Reading the interface between a minibinder and a DUF4926 protein

The surface our binder covers is a largely nonpolar stretch of strands and loops, bordered by helical segments, on a bacterial DUF4926 domain-containing protein. The binder is 70 residues long and lays two helices across it. All structures and binding effects here are computed estimates that experiments would have to confirm.

Target sequence: MQTPASNIEFAICITAEEGGDLEVCKLYQVLPDAEAQEVGCLRVIDESGEDYLYPENHFVIIKLPETVQVQLLAVRP

Starting binder: HIKLSKKERRLIKIRKLLIIYIEVYKALKEQLEEWEEEEDENRDYKISRTKKALKFIKKEIEILREMLNQ

Backbone model:
């Protein structure tokens, strides 16, 4: 059993609005937000660098090894 | 000291992305296998969406590989 203390969650975007701040096939960081979960949303840091609520069904949450998490953060500001 | 052309810097970035996407693909495949064994009310929905994501990631990997082979 694992109890992550500082594990960062990522999600793969599979649906994106044209002209928005998300791109299909890209990974985005997900921030914990229990209120967002209650309304079927994820709090996501999008291409703007700010966090917003998006419908959770536009993403697939993925658990990544810590080394991959670091690599993703280095490539994406 | 080493100076890289614009083309060489682009190829280095593409290679880094390829490595990352391969690792993402592997992690997503493992995650799919775990969800296939779960008794969750949204199991079939989660599996279907994960398979869609895998197709997207696989296509991205193929694109990146093609860019490196040019």
């Amino acid at each position: 059993m694992q109890t992550p203390a500082s594990n960062i969650e990522f999600a793969i975007c599979i649906t994106a609005e044209e002209g928005g701040d998300l791109e299909v096939c890209k990974l985005y960081q997900v921030l914990p937000d229990a209120e967002a979960q209650e309304v079927g949303c994820l709090r996501v840091i999008d291409e703007s660098g700010e966090d917003y609520l998006y419908p959770e069904n536009h993403f697939v949450i993925i658990k990544l090894p810590e080394t991959v998490q670091v690599q993703l953060l280095a490539v994406r500001p | 000291h080493i100076k890289l052309s614009k083309k060489e810097r682009r190829l280095i970035k593409i290679r880094k992305l390829l490595i990352i996407y391969i690792e993402v693909y592997k992690a997503l495949k493992e995650q799919l296998e775990e969800w296939e064994e779960e008794e969750d009310e949204n199991r079939d929905y989660k599996i279907s969406r994960t398979k869609k994501a895998l197709k997207f990631i696989k296509k991205e990997i193929e694109i990146l590989r093609e860019m490196l082979n040019q």

Each candidate is compared with the parent sequence, meaning the best design so far. Changes are always made in the binder.

In the first helix, Q31 rests on target I62 and hydrogen-bonds to the backbone of target I61 and K63. With Q to M at position 31, does binding match, exceed or fall short of the parent's? Prediction: it matches, and the parent stays. Methionine keeps the I62 contact but cannot make those bonds, so its greasier side chain may compensate.

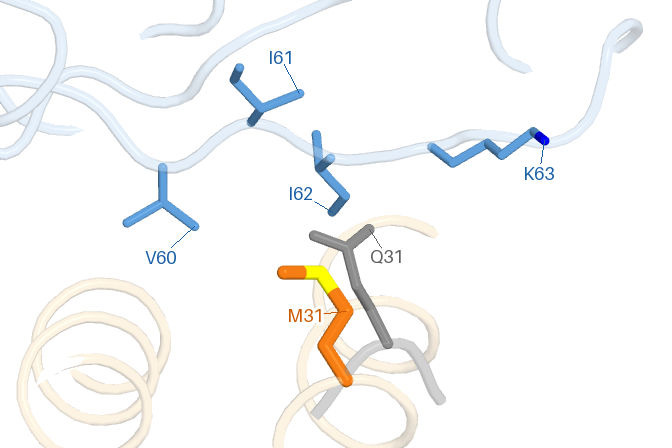
Q to M at position 31 beside target I61, I62 and K63, with the old side chain gray, the new one orange and the target blue. Each close-up shows one of several predicted models, with close polar atoms joined by dashes; only those that persist from model to model count as bonds in the text.

In the second helix, E60 lies against target C25. How does E to L at position 60 change affinity? Prediction: it probably lowers it sharply, and no reliable bound arrangement emerges. Glutamate may suit a partly exposed edge better than branched, nonpolar leucine, though the contact alone does not explain so large a loss.

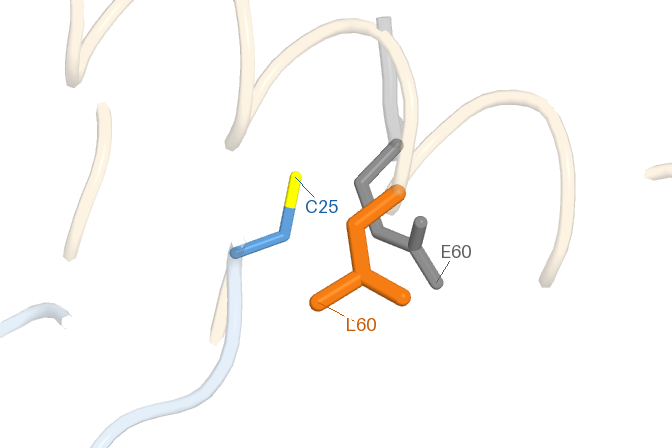
E to L at position 60 beside target C25.

Binder V24 touches target L27, while R49 lies along target I14 and N57, bonding to the N57 backbone. What happens to the favourability of binding with V to T at position 24, R to K at 49 and, again, E to L at 60? Prediction: it drops steeply, with no dependable placement. Leucine at 60 does that alone, so we learn little about its companions.

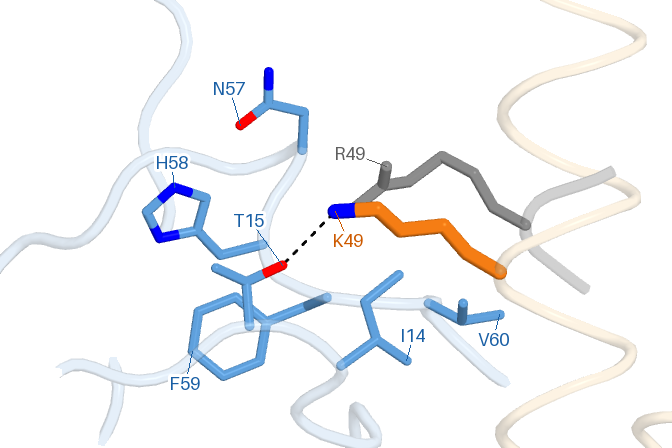
R to K at position 49 near target I14, N57 and F59.

Binder F56 covers target I14, V24 and C25, and I57 meets target I12. Do V to Y at position 24, F to N at 56 and I to F at 57 make a better binder? Prediction: no, a far worse one, without a convincing complex. Larger rings may crowd the interface while asparagine withdraws nonpolar cover, but we cannot separate these effects.

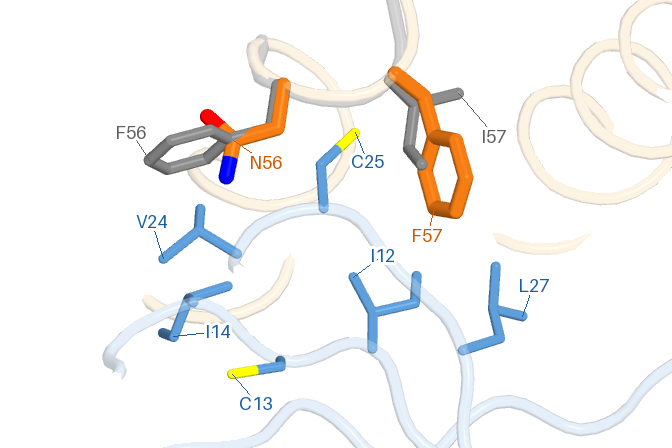
F to N at position 56 and I to F at 57, laid onto the parent's pose, near target I12, I14, V24 and C25.

Binder L17 touches V75 on a target helix. Does it help or hurt to combine L to Y at position 17 with R to M at 49 and F to E at 56, both near target I14? Prediction: it hurts. Y17 still reaches V75, but M49 loses the backbone bond and binder E56 lets go of I14. Binder Y45 gains target N57 while A53 loses target I12. The missing bond and a charge on a nonpolar patch are both plausible costs.

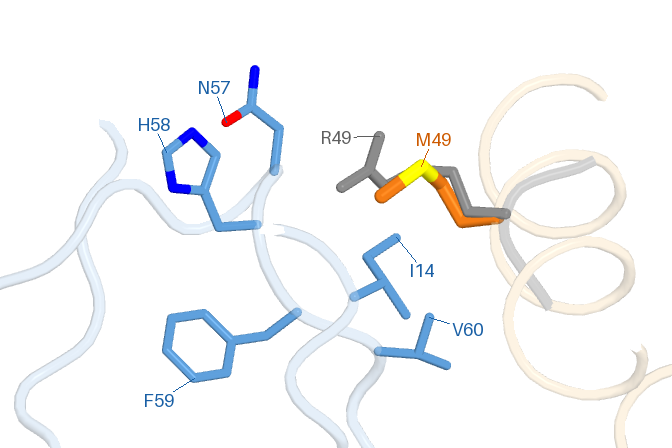
R to M at position 49 near target I14 and N57.

Binder V24 sits against target L27, and K52 only grazes target I14. Do V to L at position 24 and K to N at 52 leave binding unchanged? Prediction: no, it falls greatly, and the binder finds no clear position. Leucine may be too long for the space, although asparagine, a poor helix former, could also contribute.

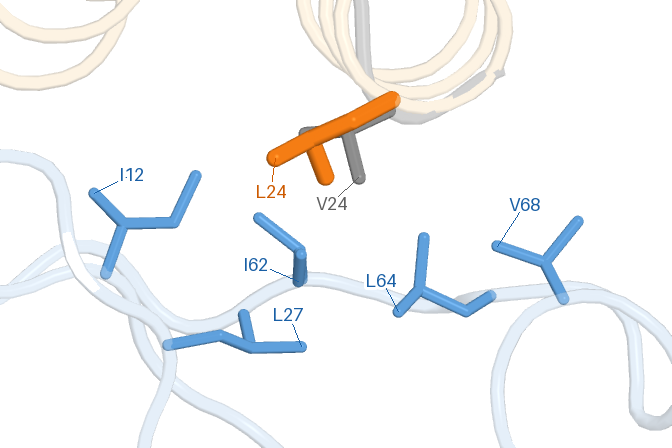
V to L at position 24 among target I12, L27 and I62.

Binder L28 contacts target I12 and I62, and I57 shares I12. With L to F at position 28 and I to V at 57, is binding retained, exceeded or reduced? Prediction: retained, so we keep the parent. Both old contacts with I12 persist, and F28 keeps I62 and adds target V60. Binder K16 and R49 pick up target V75 and V60, Y21 shifts its backbone bond from target C25 to L27, and Q31 loses its bonds. Gains and losses seem to cancel.

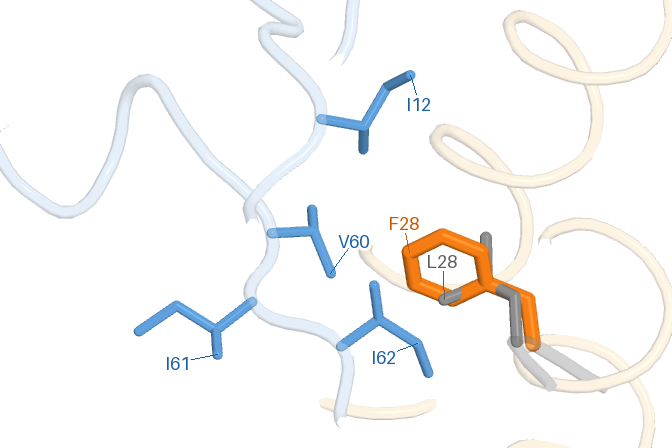
L to F at position 28 near target I12, V60 and I62.

Binder T50 just brushes target V60. What does T to L at position 50 do to affinity? Prediction: it probably lowers it, and the placement becomes uncertain. So faint a contact explains little, though leucine's shape may fit poorly here.

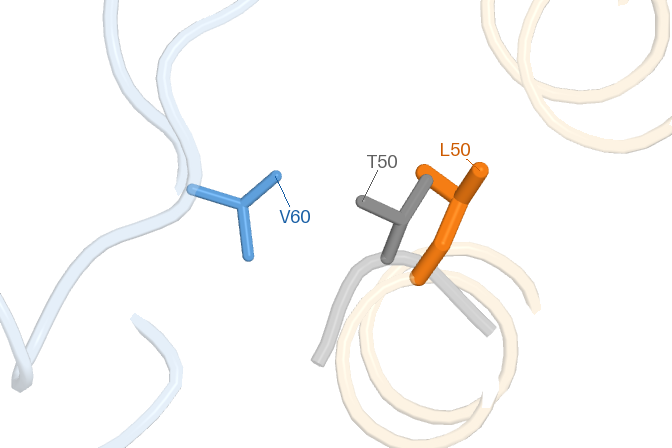
T to L at position 50 beside target V60.

Binder E23 touches target V68, Q31 bonds to the strand around target I62, and S48 has no lasting contact. How do E to A at position 23, Q to M at 31 and S to A at 48 affect the favourability of binding? Prediction: it is essentially unaffected, and the parent stays. A23 still meets V68, M31 keeps only its I62 contact, and A48 stays clear. The charge at 23 appears dispensable here.

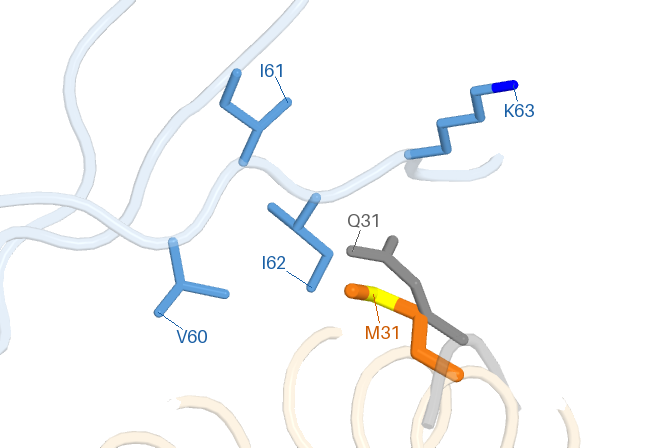
Q to M at position 31 near target I61, I62 and K63.

Binder L28 and A53 both touch target I12, and R49 bonds to target N57. Is a candidate with L to V at position 28, R to T at 49 and A to W at 53 the better binder? Prediction: no, it is much worse, with no trustworthy complex. Tryptophan may wedge the partners apart, and the shorter side chains may not reach their contacts.

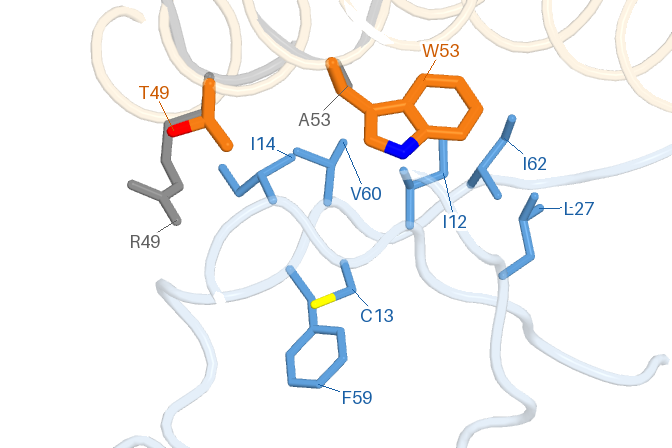
R to T at position 49 and A to W at 53, laid onto the parent's pose, near target I12, I14 and V60.

Binder A27 and L28 meet target I62, while F56 covers the patch around target I14. Do A to Q at position 27, L to Y at 28 and F to L at 56 hurt or help? Prediction: together they hurt badly, leaving no settled arrangement. Burying a polar amide or hydroxyl against isoleucine could be costly, but no change is isolated.

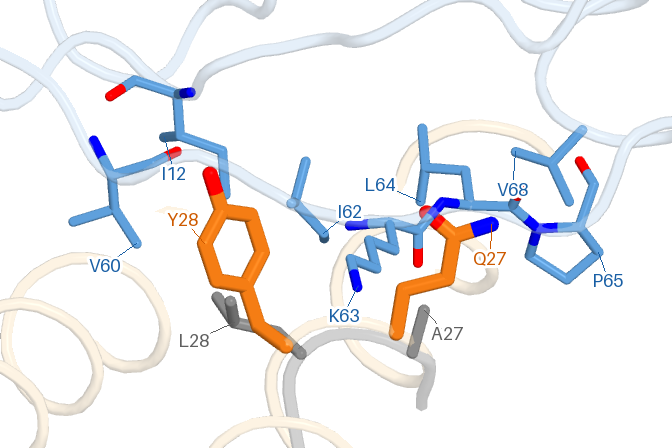
A to Q at position 27 and L to Y at 28, laid onto the parent's pose, near target I12, I62 and P65.

Again A27 touches target I62, and R49 lies along target I14 and N57. Do A to V at position 27 and R to K at 49 leave binding as it is? Prediction: no, it goes up, and this becomes the parent sequence. V27 adds target P65. K49 keeps I14 and N57 but bonds to the backbone of target F59 instead, and binder Y45 gains N57. Fuller nonpolar packing and a well-placed amine could each contribute.

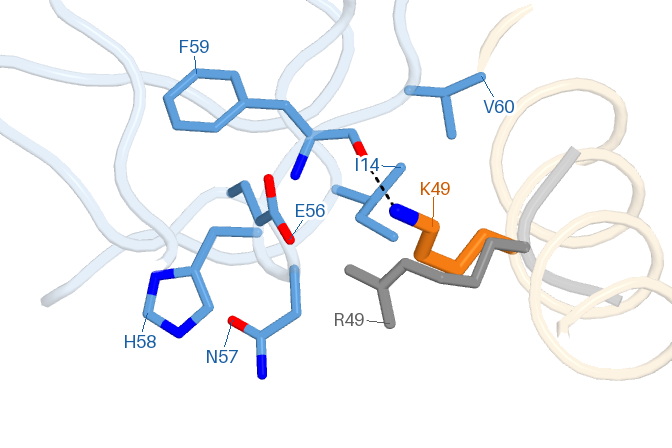
R to K at position 49 near target I14, N57 and F59.

Q31 still bonds to the backbone of target I61 and K63. Does Q to H at position 31 match, exceed or fall short of this parent? Prediction: it falls short. Histidine touches target I62 without those bonds, and binder V27 loses target P65. The rigid ring probably offers neither glutamine's bonding geometry nor methionine's adaptable packing.

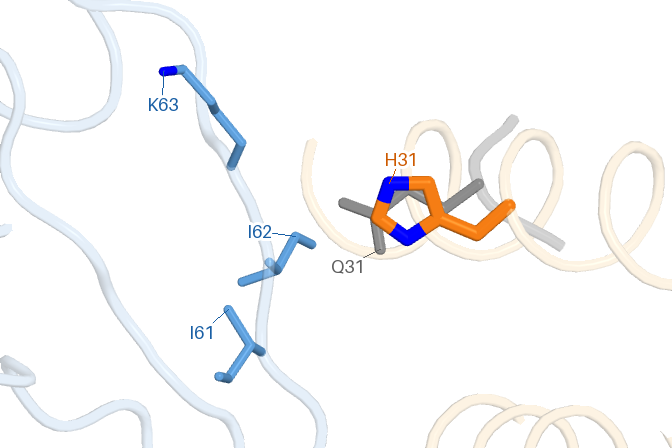
Q to H at position 31 beside target I61, I62 and K63.

Binder E23 touches target V68, L28 spans target I12 and I62, and K49 bonds to target F59. How do E to F at position 23, L to V at 28 and K to T at 49 change affinity? Prediction: they probably lower it greatly, and the complex is poorly defined. V28 and T49 appeared together in an earlier large loss, suggesting that reach matters at one or both.

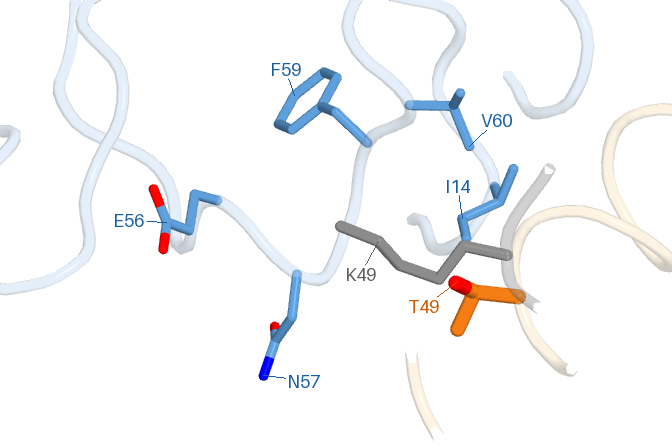
K to T at position 49 near target I14, N57 and F59.

Binder F56 covers target I14, V24 and C25. How does F to L at position 56, on its own, affect the favourability of binding? Prediction: it rises, and we carry L56 forward. Leucine keeps the same partners, perhaps fitting them more comfortably than a flat ring. Its earlier poor showing therefore probably reflects its companions or the older parent.

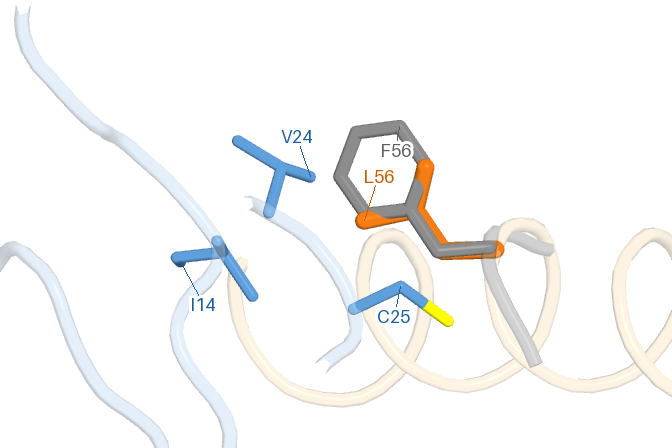
F to L at position 56 against target I14, V24 and C25.

Binder I2 and N69 make no steady contact, and T50 skims target V60. Do I to N at position 2, T to I at 50 and N to A at 69 give a better binder? Prediction: yes, and it becomes the parent. I50 still only skims V60, and N2 and A69 stay clear, while K49 gains a bond to the backbone of target E56. The effect may be indirect, since the changed residues' contacts do not explain it.

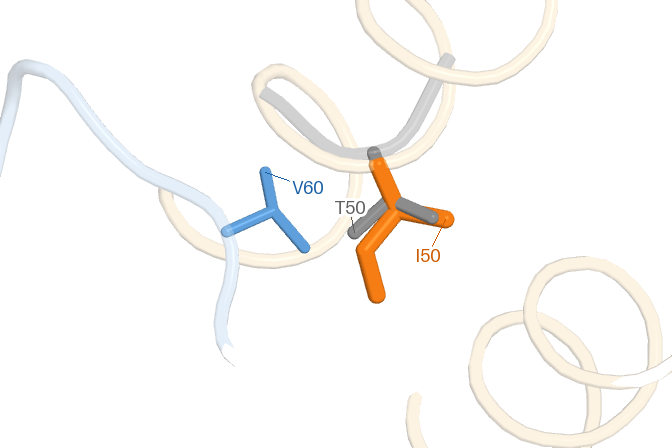
T to I at position 50 beside target V60.

K49 now bonds to the backbone of target E56 and F59 and forms a salt bridge with E56, while Q31 holds the backbone of target I61 and K63. Do Q to L at position 31 and K to M at 49 help or hurt? Prediction: they hurt severely, with no reliable placement. Neither new side chain can donate a hydrogen bond, so polar anchors on both helices are presumably lost together.

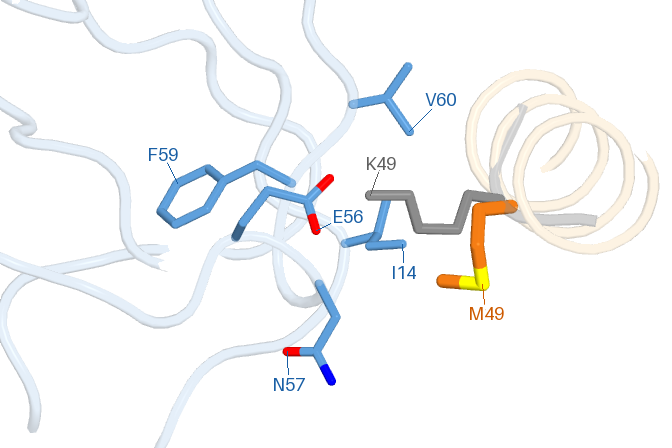
K to M at position 49, laid onto the parent's pose, near target E56, N57 and F59.

Binder L17, E23 and Q31 touch target V75, V68 and I62 respectively. Is binding unchanged by L to V at position 17, E to L at 23 and Q to M at 31? Prediction: no, it drops a long way. V17 scarcely reaches V75, L23 adds target P65, M31 loses the backbone bonds, and binder A53 loses target V60. M31 was tolerated in an earlier parent, so suspicion leans toward the other changes or the combination.

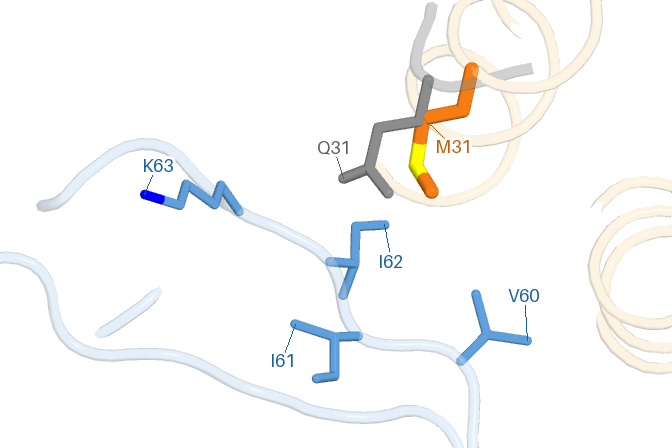
Q to M at position 31 alongside target I61, I62 and K63.

K52 now lies against target I14 and bonds to its backbone. Does K to L at position 52 retain, exceed or fall short of the parent's binding? Prediction: it retains it, and the parent stays. Leucine keeps the contact without the bond, and K49 loses its bond to the target E56 backbone. Nonpolar packing may offset these losses.

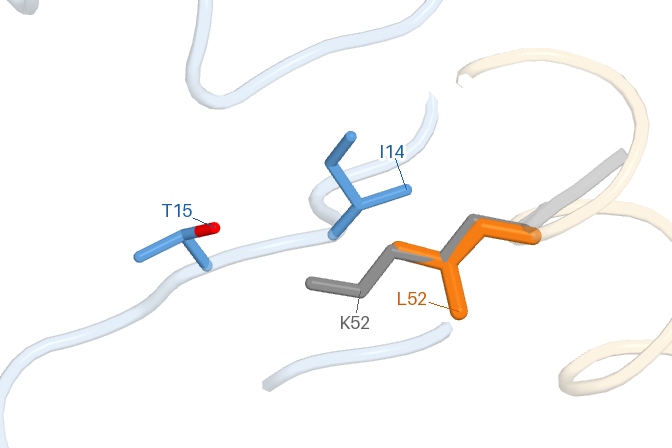
K to L at position 52 beside target I14 and T15.

The best design therefore carries N2, V27, K49, I50, L56 and A69, and is predicted to bind far better than the start.

Final binder: HNKLSKKERRLIKIRKLLIIYIEVYKVLKEQLEEWEEEEDENRDYKISKIKKALKLIKKEIEILREMLAQ

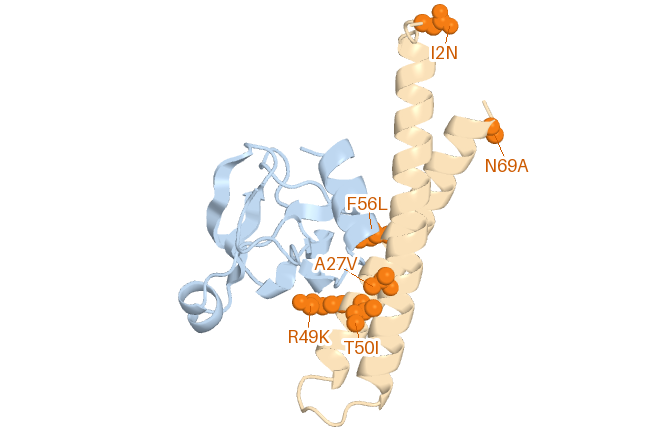
The final complex, with the target pale blue, the binder pale orange and side chains that differ from the start as orange spheres.

So what does this target want? The predictions favor moderately sized nonpolar side chains in the middle: binder V24, V27, L28, A53 and I57 over target I12, L27, V60 and I62, and L56 over target I14, V24 and C25. Binder L17 and I20 cover the target helix at Q71, L72 and V75.

Around that core they favor polar anchors: lysine at 49 for target E56 and F59, glutamine at 31 for the I61 and K63 backbone, and Y21 bonding to the backbone of target C25, beside binder E60. Methionine at 31 and leucine at 52 can be tolerated, but bring no predicted gain.

The predictions argue most directly against leucine at 60 or 50 and histidine at 31. Less certainly, because these came in combinations, they discourage extra bulk at 24 or 53, valine at 17 or 28, polar groups at 27, 28 or 56, and losing the positive charge at 49.